Designing a nanobody against ORF_009L

The target is ORF_009L from Scale drop disease virus, and the sequence used may be a single domain of the protein. The site is mostly helical, with hydrophobic and aromatic side chains lying among charged ones.

Target sequence: MDKSDMLLIFSTYLLKEYPPQFIKRMIIEGYVDQLSKSDIVDCVVTMMKQPNTSVFVFEKLKLLQLYLSPEDYVYLFVRDFNATYEQLVELGVEKHMHVLFAASKNNRKDLLAHFSPETVNEVAIPN

Starting nanobody (VHH): QVQLVESGGGLVQAGGSLRLSCAASGSVFSISLVGWYRQAPGKQRELVAVIPGSGATMYADSVEGRSTISSDNAKNTVYLQLSSLKPEDTAVYYCNAVVRARPGDLLFDDYWGQGTQVTVSS

Computed backbone of the complex, before any changes:
Amino acid sequence: MDKSDMLLIFSTYLLKEYPPQFIKRMIIEGYVDQLSKSDIVDCVVTMMKQPNTSVFVFEKLKLLQLYLSPEDYVYLFVRDFNATYEQLVELGVEKHMHVLFAASKNNRKDLLAHFSPETVNEVAIPN
Amino acid sequence: QVQLVESGGGLVQAGGSLRLSCAASGSVFSISLVGWYRQAPGKQRELVAVIPGSGATMYADSVEGRSTISSDNAKNTVYLQLSSLKPEDTAVYYCNAVVRARPGDLLFDDYWGQGTQVTVSS
Repeated sequence: MDKSDMLLIFSTYLLKEYPPQFIKRMIIEGYVDQLSKSDIVDCVVTMMKQPNTSVFVFEKLKLLQLYLSPEDYVYLFVRDFNATYEQLVELGVEKHMHVLFAASKNNRKDLLAHFSPETVNEVAIPN
Repeated sequence: QVQLVESGGGLVQAGGSLRLSCAASGSVFSISLVGWYRQAPGKQRELVAVIPGSGATMYADSVEGRSTISSDNAKNTVYLQLSSLKPEDTAVYYCNAVVRARPGDLLFDDYWGQGTQVTVSS
């Protein structure tokens, strides 16, 4: 299977409402490691722009956590996926400063409520 | 443009086997992946199995170990072999083709067949 075929299959499995185990198998078989980071990011951004009918978007993003920078990963969950606090806890990132920055910038008061007022004020102070 | 025609459905006893066929015509080279879905009465349509052009097959958990998806490229036909059939496998089975206008496109269109009824008696 060459790289263009792998990218085509990966993007299909990501964008269709297929179960996350299809992506997981590609990861286990080492196919995702052969894709460039920019291709993975392009596919993820395309998925986030699709009509919001997929029930597996959260699980697919979770599987791809190691292929994304911490900054990209947190911003995707807070800004683009509109993750709940409980979902961020499941990912182990709920107290990450990038969560606080993304929540503040995107006016996510529901997420900000889980940080101390002192911490929230430190991020919100303009310069 | 792609047309898909399913066949091979019917009535079968529990524990039995059935082979469904999906014949593709038209712009068959634009097909990047074929999938089988099913829809039981009153339920949402669900994925059963997929075969991309590479032949790397994938199955839903509900049918893994009891189904085989395969292709005959000379006939432009994809098969779904179902075995150890259960009454809960009763559904209309649909073939789906994922079509891309250009090989580099991330976005795609879906084409669907008319469906073939599978009924599993107890």

Every structure and every change in binding described here comes from computation, not measurement. Residues are numbered sequentially along each chain, not by an antibody scheme. Substitutions are always in the binder, and each design is built on, and compared with, the best design so far.

In the starting design, Val50 in CDR2 rests against target Tyr18 and Phe22, and Leu107 in CDR3 against target Thr46. What do p.Val50Lys and p.Leu107Asn do?

Result: They are predicted to impair binding severely, and the binder cannot be placed reliably. Burying a charge against aromatic rings is a plausible cost, though Asn107 may contribute.

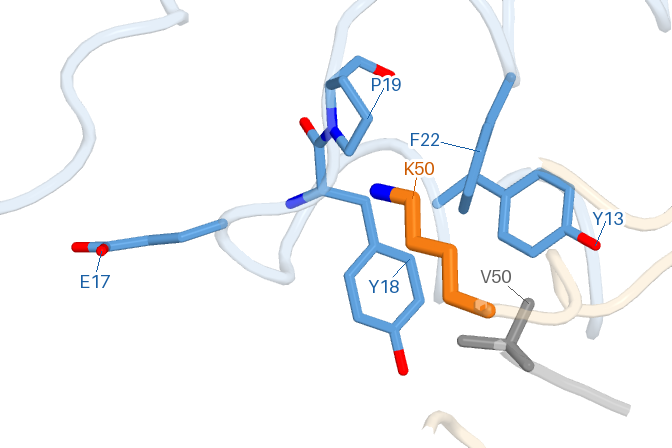
Binder p.Val50Lys is overlaid on the earlier pose, with the old side chain gray, the new one orange, and target residues including Tyr13, Tyr18 and Phe22 blue. The close-ups each come from a single predicted structure, whose polar contacts are dashed; the discussion ignores those that don't recur across predictions.

Neither Val28 in CDR1 nor Val99 in CDR3 keeps a steady hold on the target. Do p.Val28Ile and p.Val99Lys matter?

Result: The design is a much poorer predicted binder, with no dependable binding geometry. Contacts do not explain this; altered loop shape is one possibility.

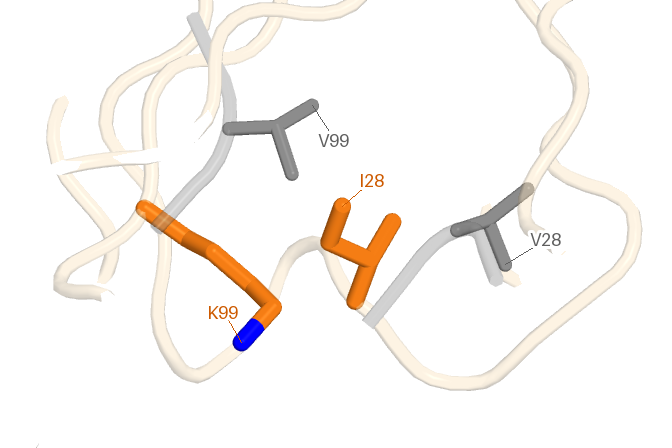
Binder p.Val28Ile and p.Val99Lys are shown, with no target residue close enough to draw.

Met58 in CDR2 touches target Tyr13, Phe22 and Arg25, while Asp105 in CDR3 has no regular partner. How do p.Met58Tyr and p.Asp105Ser fare?

Result: The pair comes out far behind in the prediction, and its placement is uncertain. A rigid ring may not fit where flexible methionine does, or CDR3 may need its aspartate.

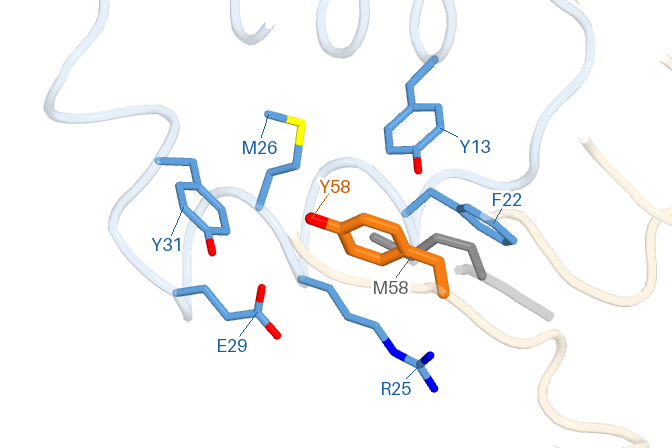
Binder p.Met58Tyr is shown with target Tyr13, Phe22, Arg25 and Met26.

In CDR1, Ser32 meets target Leu8, and Leu33 lies against target Thr12 and Tyr13. What follows from enlarging both, with p.Ser32Thr and p.Leu33Trp?

Result: The predicted effect is strongly negative, and no trustworthy complex emerges. The extra bulk may crowd the target helix.

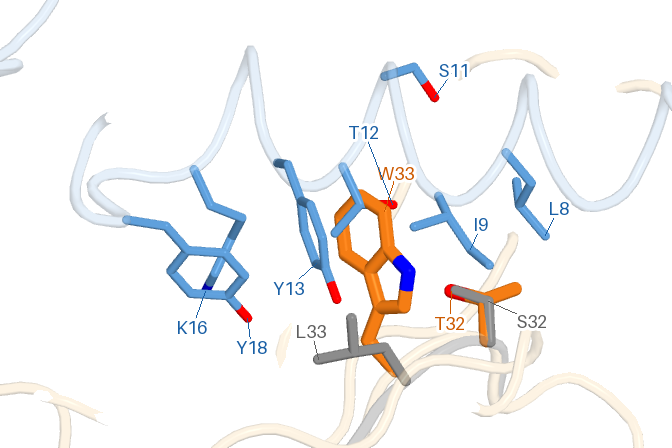
Binder p.Ser32Thr and p.Leu33Trp are overlaid on the earlier pose near target Leu8, Thr12 and Tyr13.

Pro52 in CDR2 touches target Ile9, and Leu106 in CDR3 sits on target Asp42, Cys43 and Thr46. What about p.Pro52Leu with p.Leu106Met?

Result: This is a better predicted binder, and both substitutions are carried forward. Leu52 reaches target Asp5 and Leu8 as well as Ile9, and Met106 adds target Leu15. The binder shifts, its framework Tyr37 gaining a hydrogen bond to target Tyr13 while its Val50 leaves target Tyr18. Longer nonpolar side chains probably cover the helices more fully, but neither substitution can take sole credit.

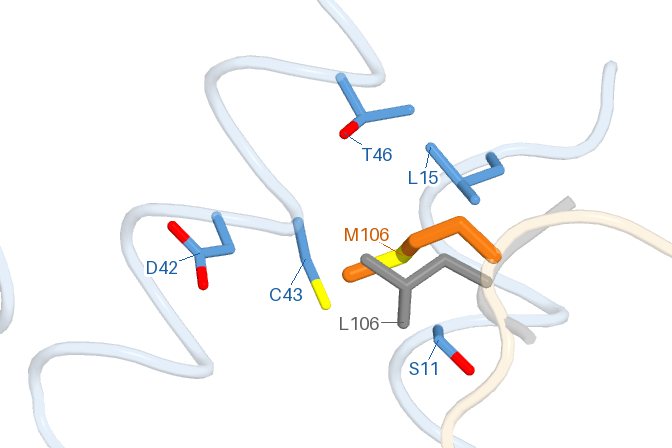
Binder p.Leu106Met is shown with target Leu15, Asp42, Cys43 and Thr46.

Binder Leu52 now spans target Asp5, Leu8 and Ile9, while Tyr59 in CDR2 only grazes target Phe22 and Arg25. What happens with p.Leu52Asp and p.Tyr59Trp?

Result: The design is predicted to bind more weakly. In a shifted pose, Asp52 keeps target Ile9 and hydrogen-bonds to target Tyr13, while Trp59 just brushes target Gln21 and Phe22. Binder Tyr37 moves its hydrogen bond from target Tyr13 to Tyr18. The new bonding probably fails to repay the lost leucine packing, and target Asp5 may repel the carboxylate.

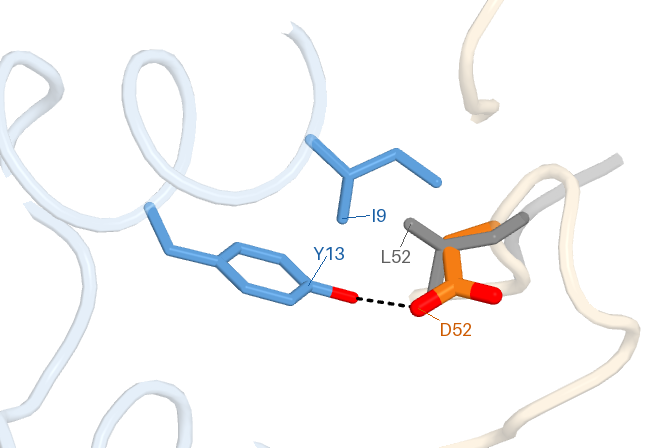
Binder p.Leu52Asp appears near target Ile9 and Tyr13, with the old binder overlaid on the new pose.

In CDR3, Met106 contacts target Leu15, Asp42, Cys43 and Thr46, and Phe108 contacts target Leu15 and Lys16. How does the site receive p.Met106Phe and p.Phe108Tyr?

Result: Predicted binding is much weaker. Phe106 trades target Leu15 for Leu7 and Ser11, with a backbone hydrogen bond to the latter, and Tyr108 trades target Leu15 for Leu8 and Thr12. Binder Ser32 loses target Leu8, and binder Leu33 and Tyr37 lose their interactions with target Tyr13. Accommodating these rings seems to cost contacts elsewhere.

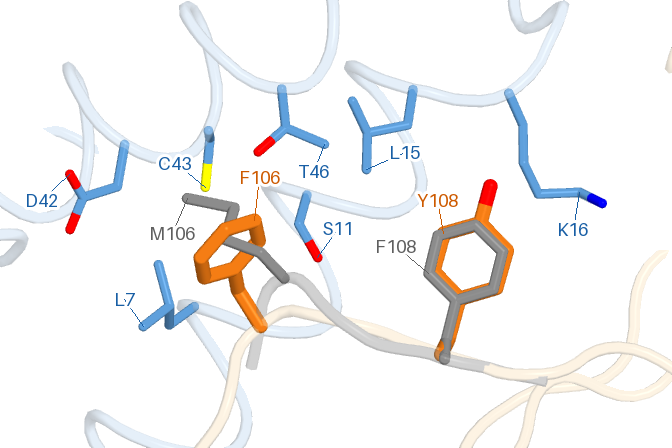
Binder p.Met106Phe and p.Phe108Tyr appear near target Leu7, Ser11, Leu15 and Lys16, with the old binder overlaid on the new pose.

Binder Ser32 and Leu52 share target Leu8, and Leu52 also meets target Asp5 and Ile9. What comes of p.Ser32Arg and p.Leu52Phe?

Result: The design falls far behind in the prediction, without a credible pose. Two larger side chains may be competing for the same space.

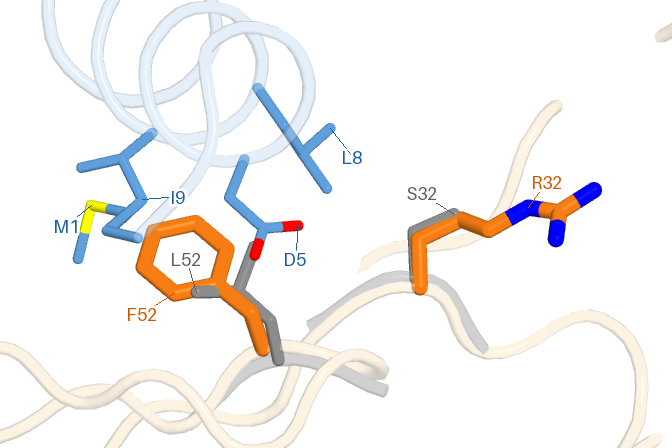
Binder p.Ser32Arg and p.Leu52Phe are overlaid on the earlier pose near target Asp5, Leu8 and Ile9.

In CDR2, Val50 now lies against target Ile9, Tyr13 and Phe22, and Ser54 hydrogen-bonds to target Asp5. What do p.Val50Ser and p.Ser54Asp bring?

Result: The predicted effect is negative and large, leaving the interface unresolved. Serine, like lysine earlier, puts a polar group against a hydrophobic patch, and Asp54 would face a like charge. Either could be responsible.

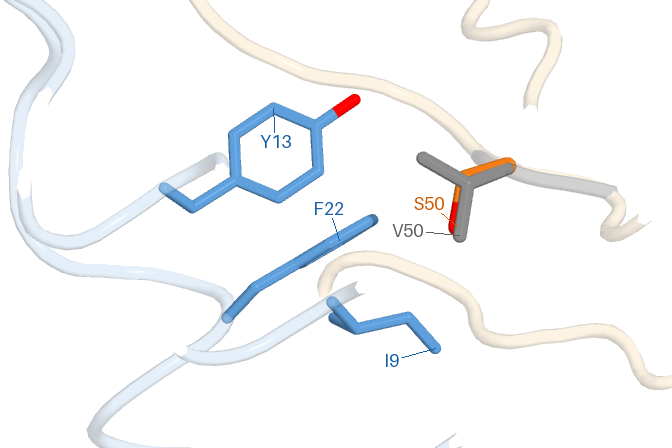
Binder p.Val50Ser is overlaid on the earlier pose near target Ile9, Tyr13 and Phe22.

Binder Leu33 covers target Leu8, Thr12 and Tyr13. Arg100 in CDR3 leans on target Leu8 and hydrogen-bonds to target Ser11 and Thr12. What is the effect of p.Leu33His with p.Arg100Leu?

Result: This is a far poorer predicted binder, with no settled orientation. Leucine cannot replace arginine's side-chain hydrogen bonds, and histidine, like tryptophan, may have an unsuitable shape for position 33.

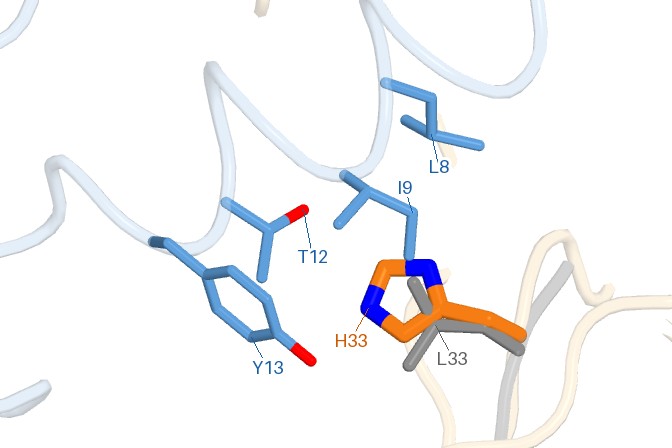
Binder p.Leu33His is shown with target Leu8, Ile9, Thr12 and Tyr13.

Binder Met58 now touches target Met1, Phe22, Arg25, Met26 and Tyr31, whereas Asp109 in CDR3 makes no lasting contact. Where do p.Met58Leu and p.Asp109Tyr lead?

Result: They are predicted to improve binding, and this becomes the best design so far. Leu58 keeps only target Phe22 and Arg25, and Tyr109 has no steady partner either. Framework Arg45 and Leu47 gain backbone hydrogen bonds to target Tyr18, while binder Tyr37 loses its bond to target Tyr13. The substituted residues' own contacts do not explain the gain, which may be indirect.

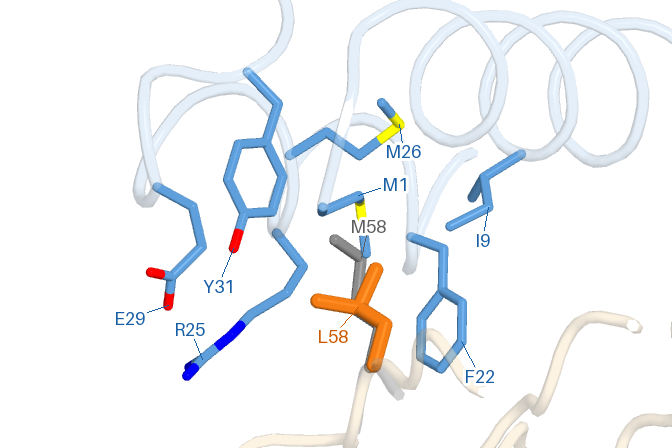
Binder p.Met58Leu is shown with target Phe22, Arg25, Met26 and Tyr31.

Binder Ser32 still meets target Leu8, and Asn96 in CDR3 hydrogen-bonds to target Lys16. How do p.Ser32Val and p.Asn96Gln compare?

Result: The design is predicted to bind far more weakly, and its contacts cannot be assigned. Glutamine's extra methylene may misplace the amide, or branched valine may crowd CDR1.

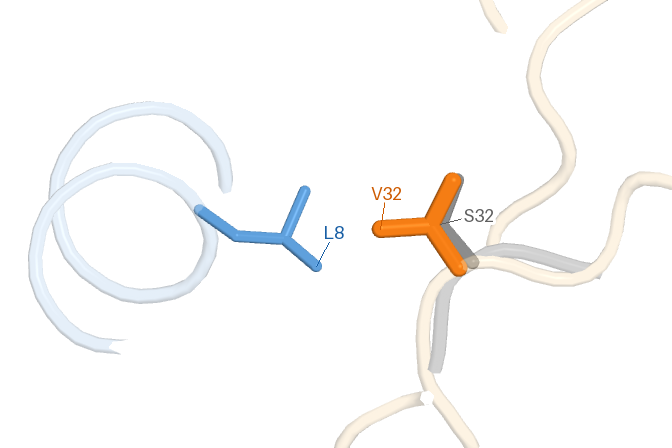
Binder p.Ser32Val is overlaid on the earlier pose near target Leu8.

Binder Arg100 now hydrogen-bonds to target Thr12, and binder Met106 rests on target Asp42, Cys43 and Thr46. What should we expect from p.Arg100Ser and p.Met106Ile?

Result: They greatly impair predicted binding and yield no reliable arrangement. Serine is probably too short to keep arginine's bond, and isoleucine's branch near the backbone may fit poorly.

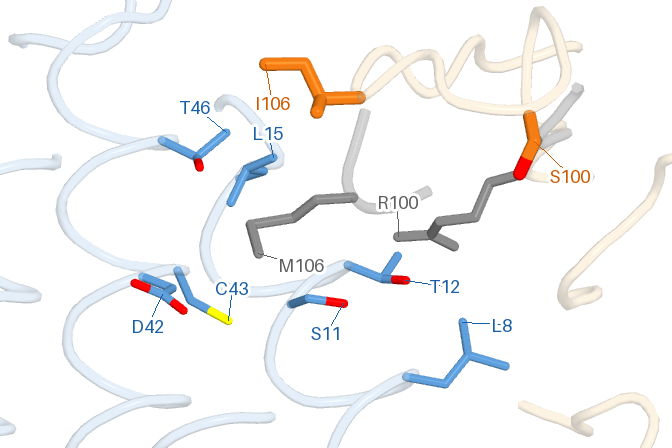
Binder p.Arg100Ser and p.Met106Ile are overlaid on the earlier pose near target Thr12, Asp42, Cys43 and Thr46.

Binder Leu58 touches target Phe22 and Arg25, and binder Met106 target Asp42, Cys43 and Thr46. What if p.Leu58Met and p.Met106Leu restore the starting residues?

Result: The prediction is about level, and the reversions are not kept. Met58 adds target Ile9, Met26 and Tyr31, Leu106 keeps methionine's partners, and binder Tyr59 gains a backbone hydrogen bond to target Arg25. More contacts therefore need not mean tighter predicted binding. This design differs from the start only by Leu52 and Tyr109, suggesting that those two together carry much of the gain.

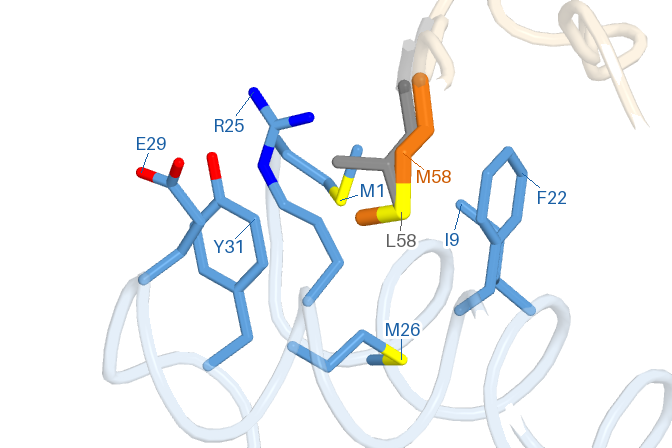
Binder p.Leu58Met is shown with target Ile9, Phe22, Arg25, Met26 and Tyr31.

Ala56 in CDR2 lies against target Met1 and Asp5. How does p.Ala56Ser fare alongside p.Met106Leu, where methionine meets target Asp42, Cys43 and Thr46?

Result: The predicted effect is roughly neutral, and neither is retained. Ser56 keeps alanine's contacts and adds a hydrogen bond to target Asp5, while Leu106 loses target Asp42. The new bond may merely replace one to water.

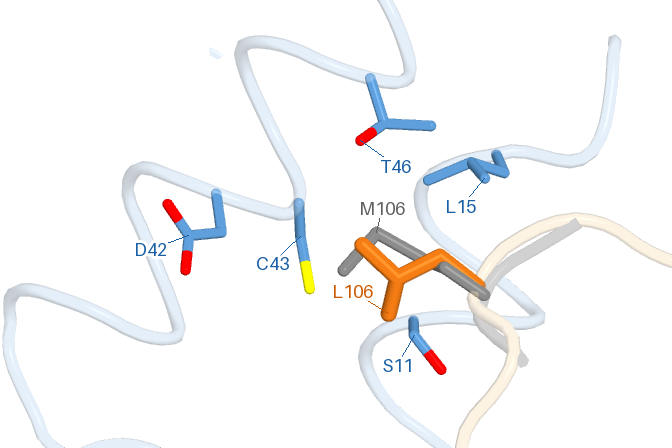
Binder p.Met106Leu is shown with target Asp42, Cys43 and Thr46.

Binder Leu52 covers target Asp5, Leu8 and Ile9, and Val98 in CDR3 touches target Thr12. What happens when p.Leu52Val shrinks one and p.Val98Trp enlarges the other?

Result: The pair lands far behind in the prediction, with no convincing fit. Valine may lack the reach, and tryptophan may collide with the helix.

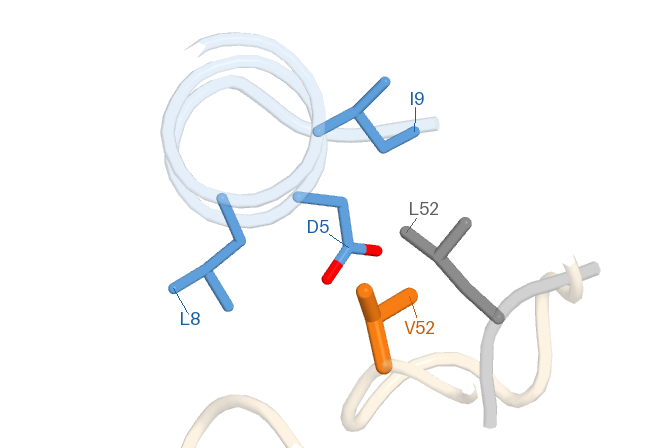
Binder p.Leu52Val is shown with target Asp5, Leu8 and Ile9.

Binder Ala56 adjoins target Met1 and Asp5, while binder Leu107 only skims target Leu15, Thr46 and Gln50. What do p.Ala56His and p.Leu107Gln do?

Result: They make a much poorer predicted binder, whose position stays undefined. Histidine may be too large where alanine and serine fit, and glutamine, like asparagine earlier, removes a hydrophobic group that CDR3 may need.

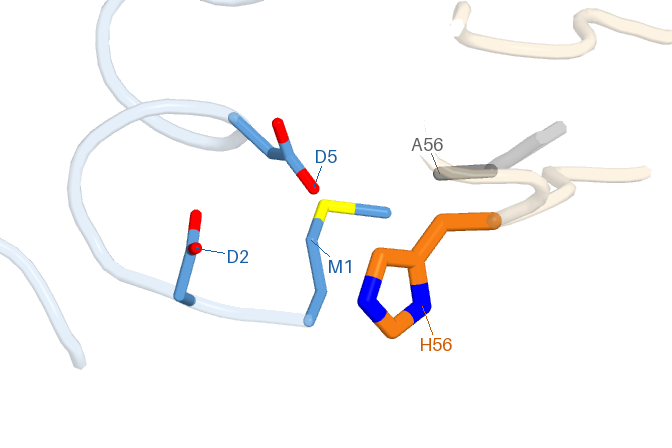
Binder p.Ala56His is shown with target Met1, Asp2 and Asp5.

With binder Ser32 against target Leu8, and binder Leu107 lightly meeting target Leu15, Thr46 and Gln50, what follows from p.Ser32Val and p.Leu107Ile?

Result: The predicted effect is strongly negative, and the complex is poorly defined. Every replacement of Ser32 accompanies a large loss, hinting at a tight space, but so does every replacement of Leu107, and neither is changed alone.

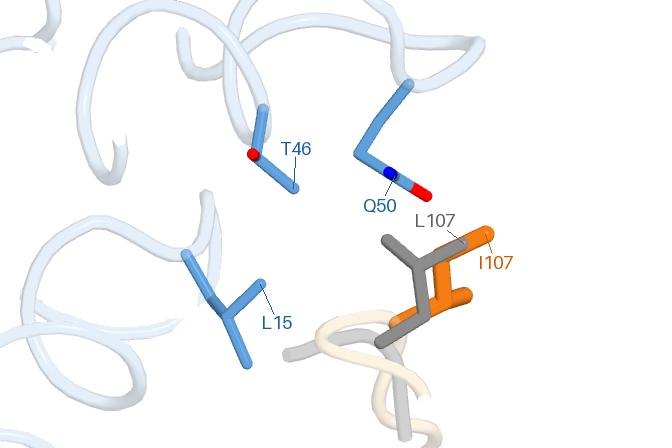
Binder p.Leu107Ile is shown with target Leu15, Thr46 and Gln50.

The best design overall carries p.Pro52Leu, p.Met58Leu, p.Leu106Met and p.Asp109Tyr. It is a far better predicted binder than the start, although confidence in its modelled interface is only moderate.

Final sequence: QVQLVESGGGLVQAGGSLRLSCAASGSVFSISLVGWYRQAPGKQRELVAVILGSGATLYADSVEGRSTISSDNAKNTVYLQLSSLKPEDTAVYYCNAVVRARPGDMLFYDYWGQGTQVTVSS

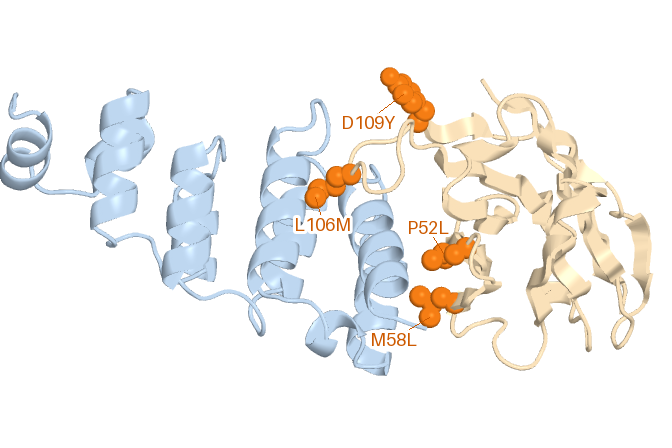
The final complex is shown with the target pale blue, the binder pale orange, and side chains that differ from the start as orange spheres.

What, then, does this target want? The predictions favor medium-sized nonpolar side chains against its helices: binder Leu52 on target Asp5, Leu8 and Ile9, binder Leu33 on target Thr12 and Tyr13, and binder Leu47 and Val50 on target Tyr13 and Phe22. Leucine or methionine appears to serve at binder positions 58 and 106, with binder Phe108 covering target Leu15 and Lys16. Binder Tyr109 may help indirectly.

Polar contacts surround this core. Binder Ser54 hydrogen-bonds to target Asp5, and binder Arg100 to target Thr12. Binder Asn96 and Asp110 engage target Lys16, while framework Asp61 and Glu64, never varied, form salt bridges with target Arg25.

The predictions favor keeping binder Ser32 and Leu107 and a small residue at 56. They disfavor polar groups at 50 and 52, and aromatic rings at 33, 52, 58, 98 and 106. Because the substitutions all come in pairs, each preference for a single position remains an inference.